The target is a putative cyclase from Leptospira, possibly a single domain of it.

Target sequence: MSHIYLNHLLKSDTPSYANNGKLEINRTRSIKNGDTSNETELLFSNHMGTHIDAPFHFGDDGKALDEYPPDFWICEVPYTIEYFAAPEEILSLEVLFPFLEKIPKNADILILKTGFEKYRTTNLEYYCFQNPAIEPNVGLWLRKNRKLKFFGFDYISLSSRAHRNMGKESHRAFLSETLGGVSIEGDPILLIEDMKLSELGKTLNKLIVSPFLFEKADGAPVTVLAELKN

Starting nanobody, numbered sequentially rather than by an antibody scheme: QVQLQESGGGLVQAGGSLRLSCAASGTSLKRDAVGWYRQAPGKERELVASIFIYGITLYADSVKGRFTISRDNAKNTVYLQMNSLKPEDTAVYYCAVSRAPYSFGKGTVDYWGQGTQVTVSS

Predicted starting complex, target first:
Amino acid sequence: MSHIYLNHLLKSDTPSYANNGKLEINRTRSIKNGDTSNETELLFSNHMGTHIDAPFHFGDDGKALDEYPPDFWICEVPYTIEYFAAPEEILSLEVLFPFLEKIPKNADILILKTGFEKYRTTNLEYYCFQNPAIEPNVGLWLRKNRKLKFFGFDYISLSSRAHRNMGKESHRAFLSETLGGVSIEGDPILLIEDMKLSELGKTLNKLIVSPFLFEKADGAPVTVLAELKN
Amino acid sequence: QVQLQESGGGLVQAGGSLRLSCAASGTSLKRDAVGWYRQAPGKERELVASIFIYGITLYADSVKGRFTISRDNAKNTVYLQMNSLKPEDTAVYYCAVSRAPYSFGKGTVDYWGQGTQVTVSS
Repeated sequence: MSHIYLNHLLKSDTPSYANNGKLEINRTRSIKNGDTSNETELLFSNHMGTHIDAPFHFGDDGKALDEYPPDFWICEVPYTIEYFAAPEEILSLEVLFPFLEKIPKNADILILKTGFEKYRTTNLEYYCFQNPAIEPNVGLWLRKNRKLKFFGFDYISLSSRAHRNMGKESHRAFLSETLGGVSIEGDPILLIEDMKLSELGKTLNKLIVSPFLFEKADGAPVTVLAELKN
Repeated sequence: QVQLQESGGGLVQAGGSLRLSCAASGTSLKRDAVGWYRQAPGKERELVASIFIYGITLYADSVKGRFTISRDNAKNTVYLQMNSLKPEDTAVYYCAVSRAPYSFGKGTVDYWGQGTQVTVSS
């Protein structure tokens, strides 16, 4: 068994959706400058870098991250889909259905590897503004027909600046109790956005999803530790 | 020109059943979001049921278990089977189509039918 991270390191140049995030990493004490210790203050938007969206993000009646028990964060049956996505592509239910129907009924996390990660360091306009978007009915289908706790992917957000209104409805489809005034069947599926999947070449055995926990968190940066099969 | 033709409304006793039909011309319903809305006197128009591809259906809580939405792509027609009808189901029922395959709210409707009256007597 080998282990990898599926999250990006949080860095001063970490990209954010539509460049809306703020991240400051300030060394407030430095041994090299004569201090007795190295100390750092962080200021960051909680929905940037590799991060998780809680149901509370899109509904006051949704659970925040601190309302989930520890065992919730353990994924025993991960499933990976590879689908190459183009800039601004809409990932429709019709296009994805042949892949989605193959998800095991007992899968607890779905990982979508699109290869869009390649733009994260090479073309920030594509990565932050022209990312792929997921249709809302993908979320509805998954919640009704599978038992997923999480859906993770290697692009900046479930929303795309190119398709802003659809992005809001997609977040609601995965995270909320209602869509268009009617109840959504099945439990919410928490979203893990901006994942590092380039090193993922072998079948996943287990995942630990470890968010930065704080009171009533609507989302947070997340460490994702993956165990690979031999 | 897109046209939606509803049929199947009428007067029925409580506990009875009706089947509404919505036949489309000028467009194919195969990939569209198709819904049934209803409007009772003095109330706002509300979503009753919606259907998409691959088995996705949505129902208002007030009709779950009693109403079933279905689609026949060969006939380009959507149906609403209404069972165990109650006087509270009395309303004008509208077929609605959105070209966006993910649209679920009334503000996203591109085409409305003329409406068909359903009256449930006690």

All structures and outcomes described here are computed predictions, and none has been checked by experiment.

Round 1 changed two residues in the binder's CDR3, tyrosine 102 to tryptophan and glycine 105 to arginine. Together they presumably made the binder superior to the starting design. Tyr102 had rested against the target's Glu135, Pro136 and Met166, and the larger tryptophan ring kept those contacts while also reaching Glu169. Gly105 had made no steady contact, whereas Arg105 lay against Glu169 and formed a salt bridge with it, although this brought it near the like charge of the target's Arg172. Either the broader ring or the charge pairing could have supplied the gain. Both edits were carried forward into the running best.

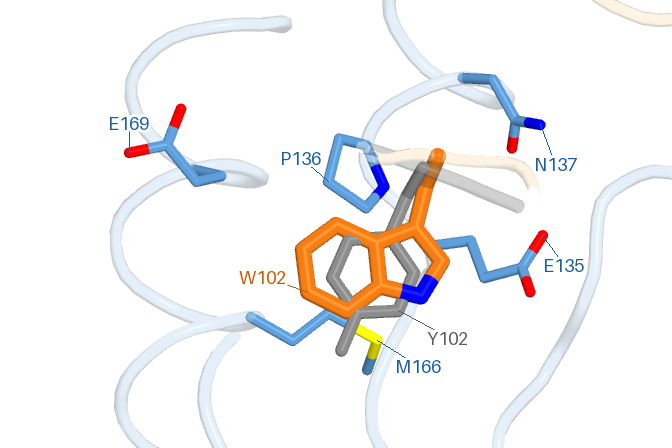
Tyrosine 102 to tryptophan near the target's Glu135, Pro136, Met166 and Glu169, with the old side chain gray, the new one orange and target residues blue. In every panel, a dashed line is a polar contact in that particular model; the text follows the consensus of the predictions, so the two can differ.

Round 2 made two edits in CDR2, tyrosine 54 to serine and isoleucine 56 to valine. If tested, this variant should come out far behind the running best. Tyr54 had covered the target's Leu93, Glu94 and Phe97, while Ile56 had sat against Asn137, Leu140 and Trp141. The variant could not be placed reliably on the target, so its contacts were unknown. Both edits removed nonpolar bulk from a largely hydrophobic helical surface, a plausible cause, though their shares could not be separated. Neither was kept.

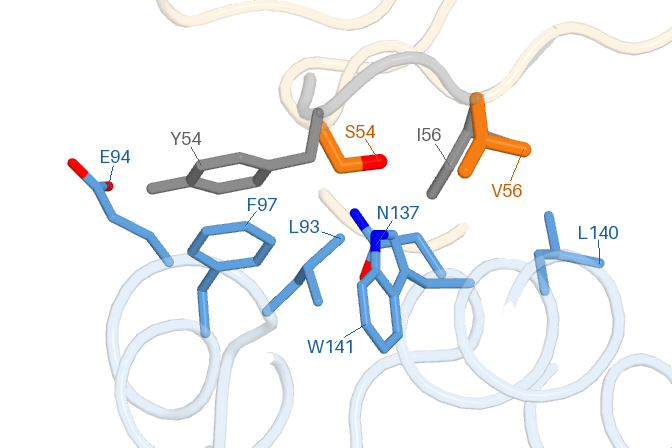
Tyrosine 54 to serine and isoleucine 56 to valine, laid onto the earlier design's pose beside the target's Leu93, Phe97, Leu140 and Trp141.

Round 3 changed phenylalanine 104 to isoleucine in CDR3, and the predicted effect was favorable for binding. Phe104 had leaned on the target's Pro136, Leu140 and Leu179, but Ile104 had no steady partner, and the binder's Ile53 also lost touch with the target's Glu94. These losses did not explain the improvement, which showed that more contact need not mean a better prediction. Ile104 joined the running best.

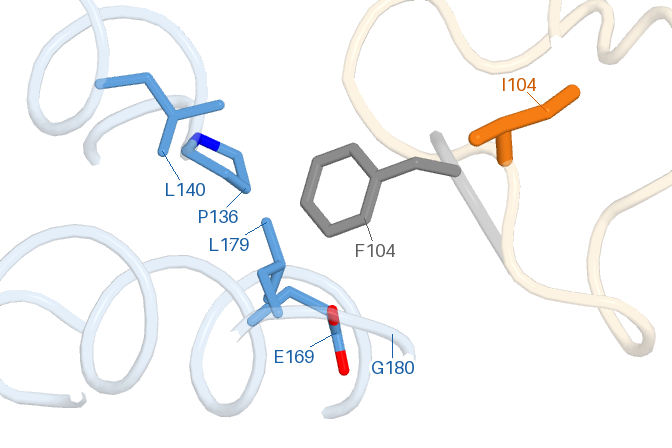
Phenylalanine 104 to isoleucine, with the target's Pro136, Leu140 and Leu179.

Round 4 changed arginine 99 to lysine, also in CDR3, and the variant was computed to bind about as strongly as the running best. Neither side chain engaged the target steadily, and the positive charge was preserved, so a neutral result made chemical sense. The running best stayed as it was.

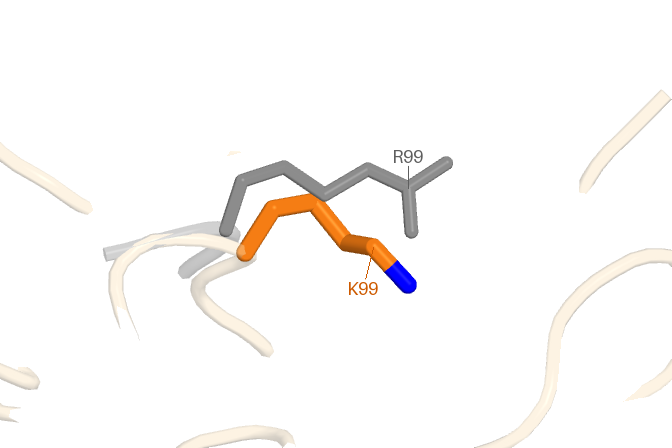
Arginine 99 to lysine, with no target residue close enough to be drawn.

Round 5 combined phenylalanine 52 to tyrosine in CDR2 with a repeat of arginine 99 to lysine. For binding the target, the pair was presumably superior to the running best. Phe52 had touched the target's Asn137, whereas Tyr52 settled against Leu140, and Lys99 again found no steady partner. Because the lysine alone had been neutral, the tyrosine was the likely source of the gain. Its ring may have sat better against the nonpolar leucine, but no hydrogen bond to the target was seen for the added hydroxyl. Both edits were carried forward.

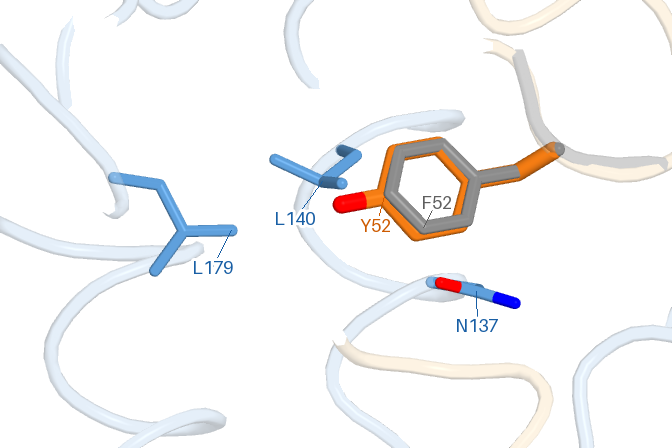
Phenylalanine 52 to tyrosine, with the target's Asn137, Leu140 and Leu179.

Round 6 changed tyrosine 59 to valine in CDR2, an edit expected to finish behind the running best in a test. The backbone of Tyr59 had formed a hydrogen bond with the backbone of Ser183, in a target loop. Val59 lost that bond and only grazed the target's Val182, while the binder's neighboring Leu58 came away from Leu140, Val182 and Ile184. A side chain can influence a bond it does not make itself, and the tyrosine probably helped hold this stretch of backbone in position. The edit was dropped.

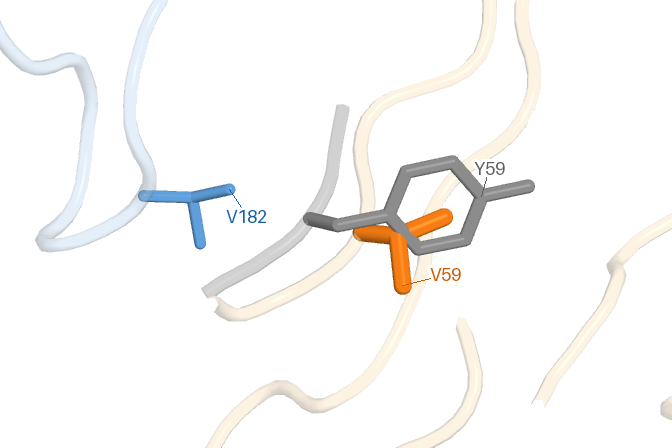
Tyrosine 59 to valine, with the target's Val182.

Round 7 changed alanine 100 to isoleucine in CDR3, with an effect modelled as favorable for binding. Neither residue made steady contact with the target, although the binder's Leu58 gained a contact with the target's Ser183. The bulkier, branched side chain may have acted indirectly by steadying CDR3, but the contacts gave no clear explanation. Ile100 became part of the running best.

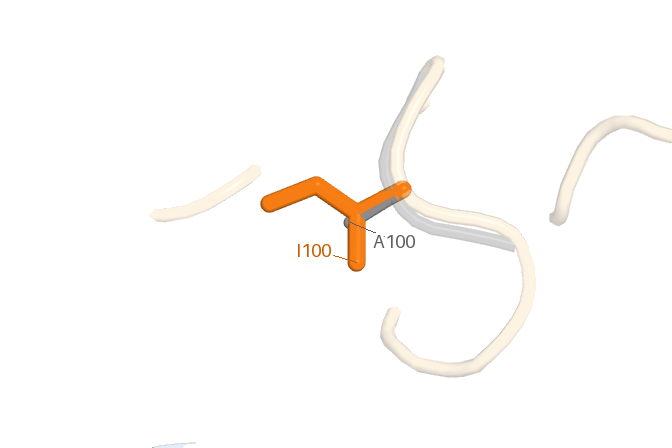
Alanine 100 to isoleucine, with no target residue near enough to be shown.

Round 8 made the CDR2 edits glycine 55 to aspartate and leucine 58 to histidine. The variant was predicted to bind far less strongly than the running best. Gly55 had offered a backbone hydrogen bond to the target's Lys144, and Leu58 had nestled among Leu140, Val182, Ser183 and Ile184. No dependable binding arrangement emerged for the variant. A polar histidine may have suited that mostly nonpolar patch poorly, or the loop may have needed glycine's freedom to bend. Both edits were discarded.

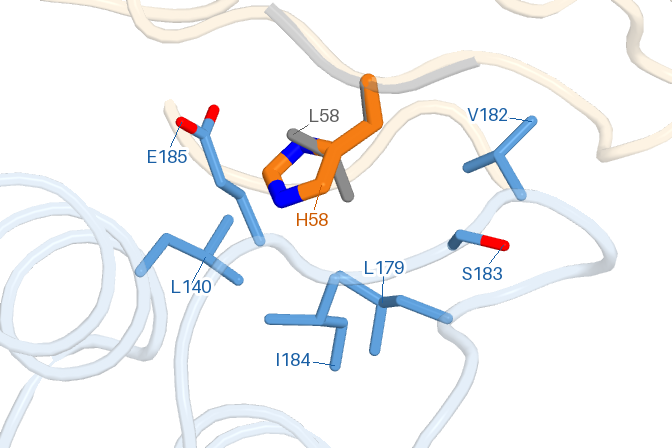
Leucine 58 to histidine, laid onto the earlier design's pose beside the target's Leu140, Val182, Ser183 and Ile184.

Round 9 paired arginine 31 to lysine in CDR1 with tyrosine 59 to alanine in CDR2, which presumably left the binder inferior to the running best. Lys31 preserved the salt bridge that Arg31 had made with the target's Glu94 and also lay against that residue. Ala59 lost the backbone hydrogen bond to the target's Ser183, merely brushing it and Val182. The resemblance to round 6 pointed toward position 59, although a cost from the lysine could not be excluded. Neither edit was retained.

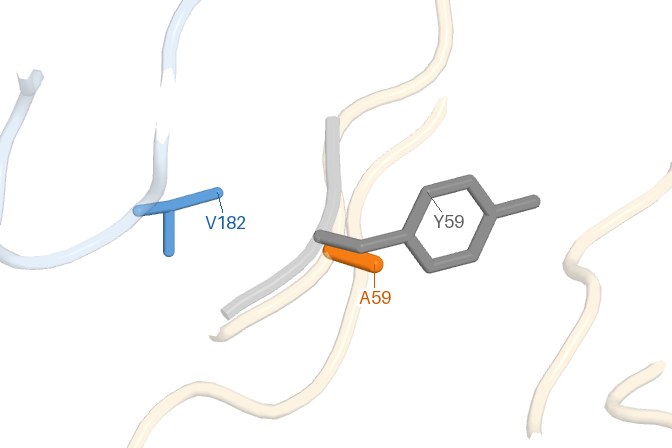
Tyrosine 59 to alanine, with the target's Val182.

Round 10 changed threonine 57 to alanine in CDR2, and in a test this should come out about level with the running best. Both residues only skimmed the target's Lys144, so the threonine side chain apparently contributed little, despite lying between the well-engaged Ile56 and Leu58 of the binder. Thr57 stayed.

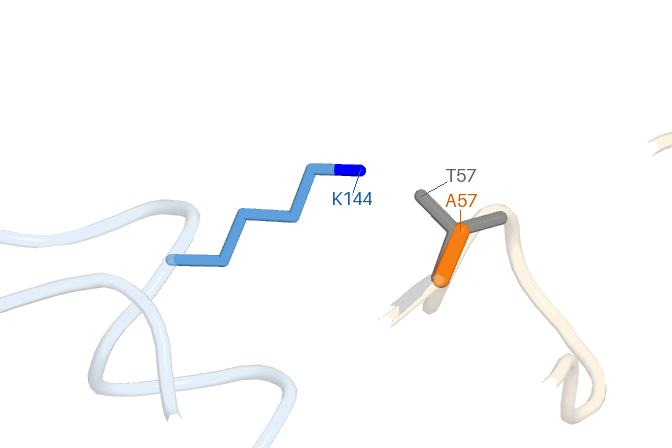
Threonine 57 to alanine, with the target's Lys144.

Round 11 changed tyrosine 52 to isoleucine in CDR2 and serine 103 to leucine in CDR3. The computed effect was strongly unfavorable for binding. In the running best, Tyr52 lay against both Asn137 and Leu140 of the target, while Ser103 made only glancing contact with Glu169. The variant's position on the target was too uncertain to interpret. Losing the flat aromatic ring could have been responsible, as could placing a bulky nonpolar leucine near a glutamate. Both edits were set aside.

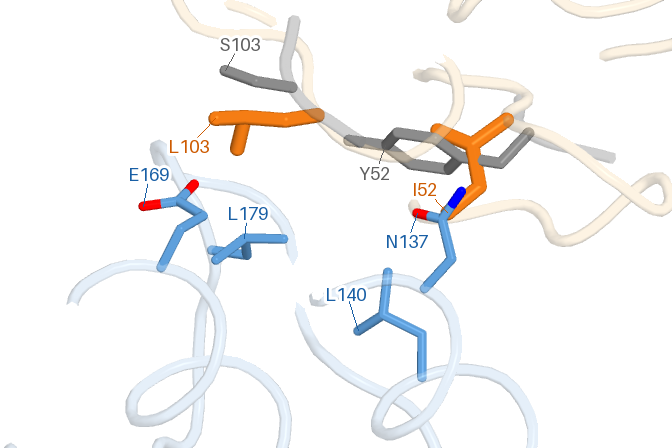
Tyrosine 52 to isoleucine and serine 103 to leucine, laid onto the earlier design's pose beside the target's Asn137, Leu140 and Glu169.

Round 12 changed glycine 55 to tryptophan in CDR2 and arginine 105 to glutamate in CDR3, giving a variant modelled as binding much less strongly than the running best. Trp55 kept the backbone hydrogen bond to the target's Lys144. Glu105 replaced the salt bridge to the target's Glu169 with a close approach of negative charges, and the binder's Tyr52 lost contact with the target's Asn137. Repulsion was the most visible explanation, and the target's nearby Arg172 apparently did not compensate, but the tryptophan may also have contributed. Neither edit was kept.

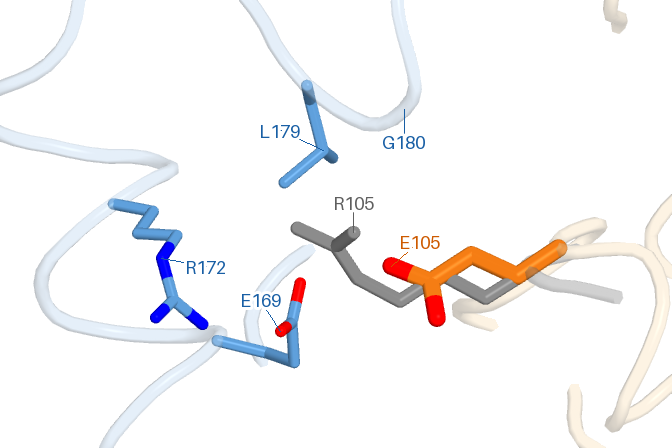
Arginine 105 to glutamate, with the target's Glu169 and Arg172.

Round 13 changed tyrosine 54 to phenylalanine in CDR2, which presumably put the binder on par with the running best. Phenylalanine covered the same target residues, Leu93, Glu94 and Phe97, suggesting that the hydroxyl was dispensable here. Tyr54 was retained.

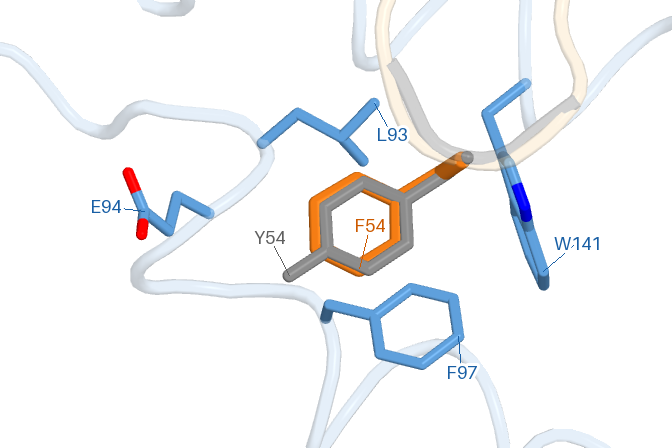
Tyrosine 54 to phenylalanine, with the target's Leu93, Glu94, Phe97 and Trp141.

Round 14 changed tyrosine 52 to histidine in CDR2. If tested, it should fall behind the running best. Where Tyr52 had rested on the target's Asn137 and Leu140, His52 only just reached Asn137, and the binder's Leu58 lost its contact with the target's Ser183. The smaller, more polar ring probably filled this space less well, so aromatic character alone seemed insufficient. The edit was not adopted.

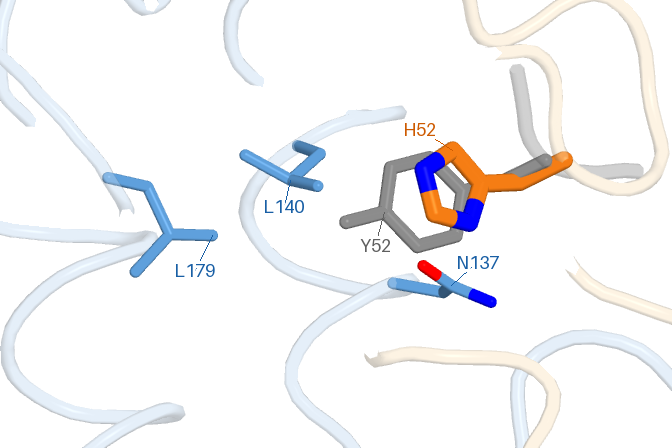
Tyrosine 52 to histidine, with the target's Asn137, Leu140 and Leu179.

Round 15 changed tyrosine 54 to leucine in CDR2, and the predicted effect on binding was about neutral. Leu54 gave up the contact with the target's Glu94 but stayed against Leu93 and Phe97. Read alongside rounds 2 and 13, this suggested that the position needed nonpolar bulk but not necessarily a ring. The running best was unchanged.

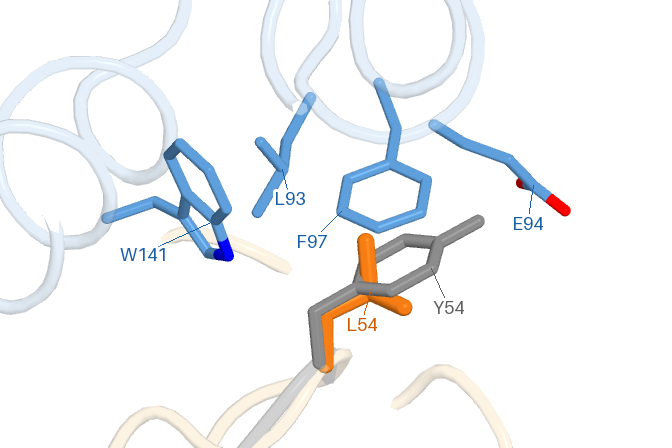
Tyrosine 54 to leucine, with the target's Leu93, Glu94, Phe97 and Trp141.

The overall best was the design from round 7, which carried Tyr52, Lys99, Ile100, Trp102, Ile104 and Arg105. It was predicted to bind far better than the starting design, and its interface was modelled with confidence.

Final sequence: QVQLQESGGGLVQAGGSLRLSCAASGTSLKRDAVGWYRQAPGKERELVASIYIYGITLYADSVKGRFTISRDNAKNTVYLQMNSLKPEDTAVYYCAVSKIPWSIRKGTVDYWGQGTQVTVSS

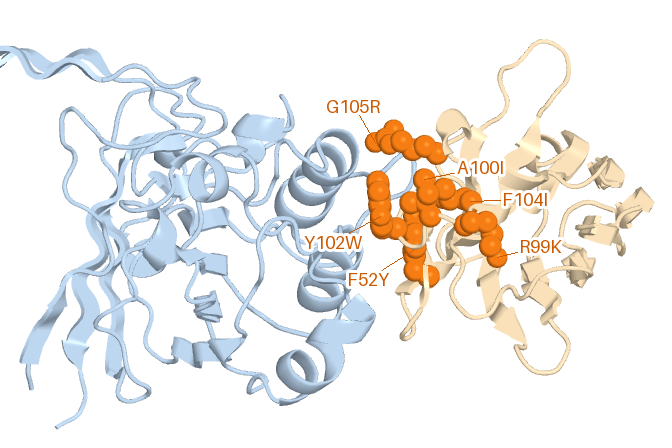
The whole final complex, with the target pale blue, the binder pale orange and the side chains that differ from the start as orange spheres.

The predictions favored a binder whose CDR2 covered the target's nonpolar surface: tyrosine, phenylalanine or leucine at 54 against Leu93 and Phe97, tyrosine at 52 against Asn137 and Leu140, Ile56 against Leu140 and Trp141, and Leu58 against Leu140, Val182 and Ile184. They also favored keeping Tyr59, with its backbone bond to the target's Ser183. In CDR3 they favored Trp102 over the target's Pro136 and Met166 together with a positive Arg105 beside Glu169, and isoleucine at 100 and 104 for reasons the contacts left unclear. Around this core, the binder's Arg31 paired with Glu94, its Gly55 and Pro101 backbones bonded to Lys144 and Asn137, and its framework Leu47 and Asp61 met Val182 and Ser183. Binder positions 57 and 99 tolerated the modest edits tried.

The predictions argued against valine or alanine at binder position 59 and histidine at 52. With less certainty, since these edits came in pairs, they also argued against shrinking 54 and 56 together, replacing Gly55, making 58 polar, combining isoleucine at 52 with leucine at 103, and placing a negative charge at 105 beside the target's Glu169.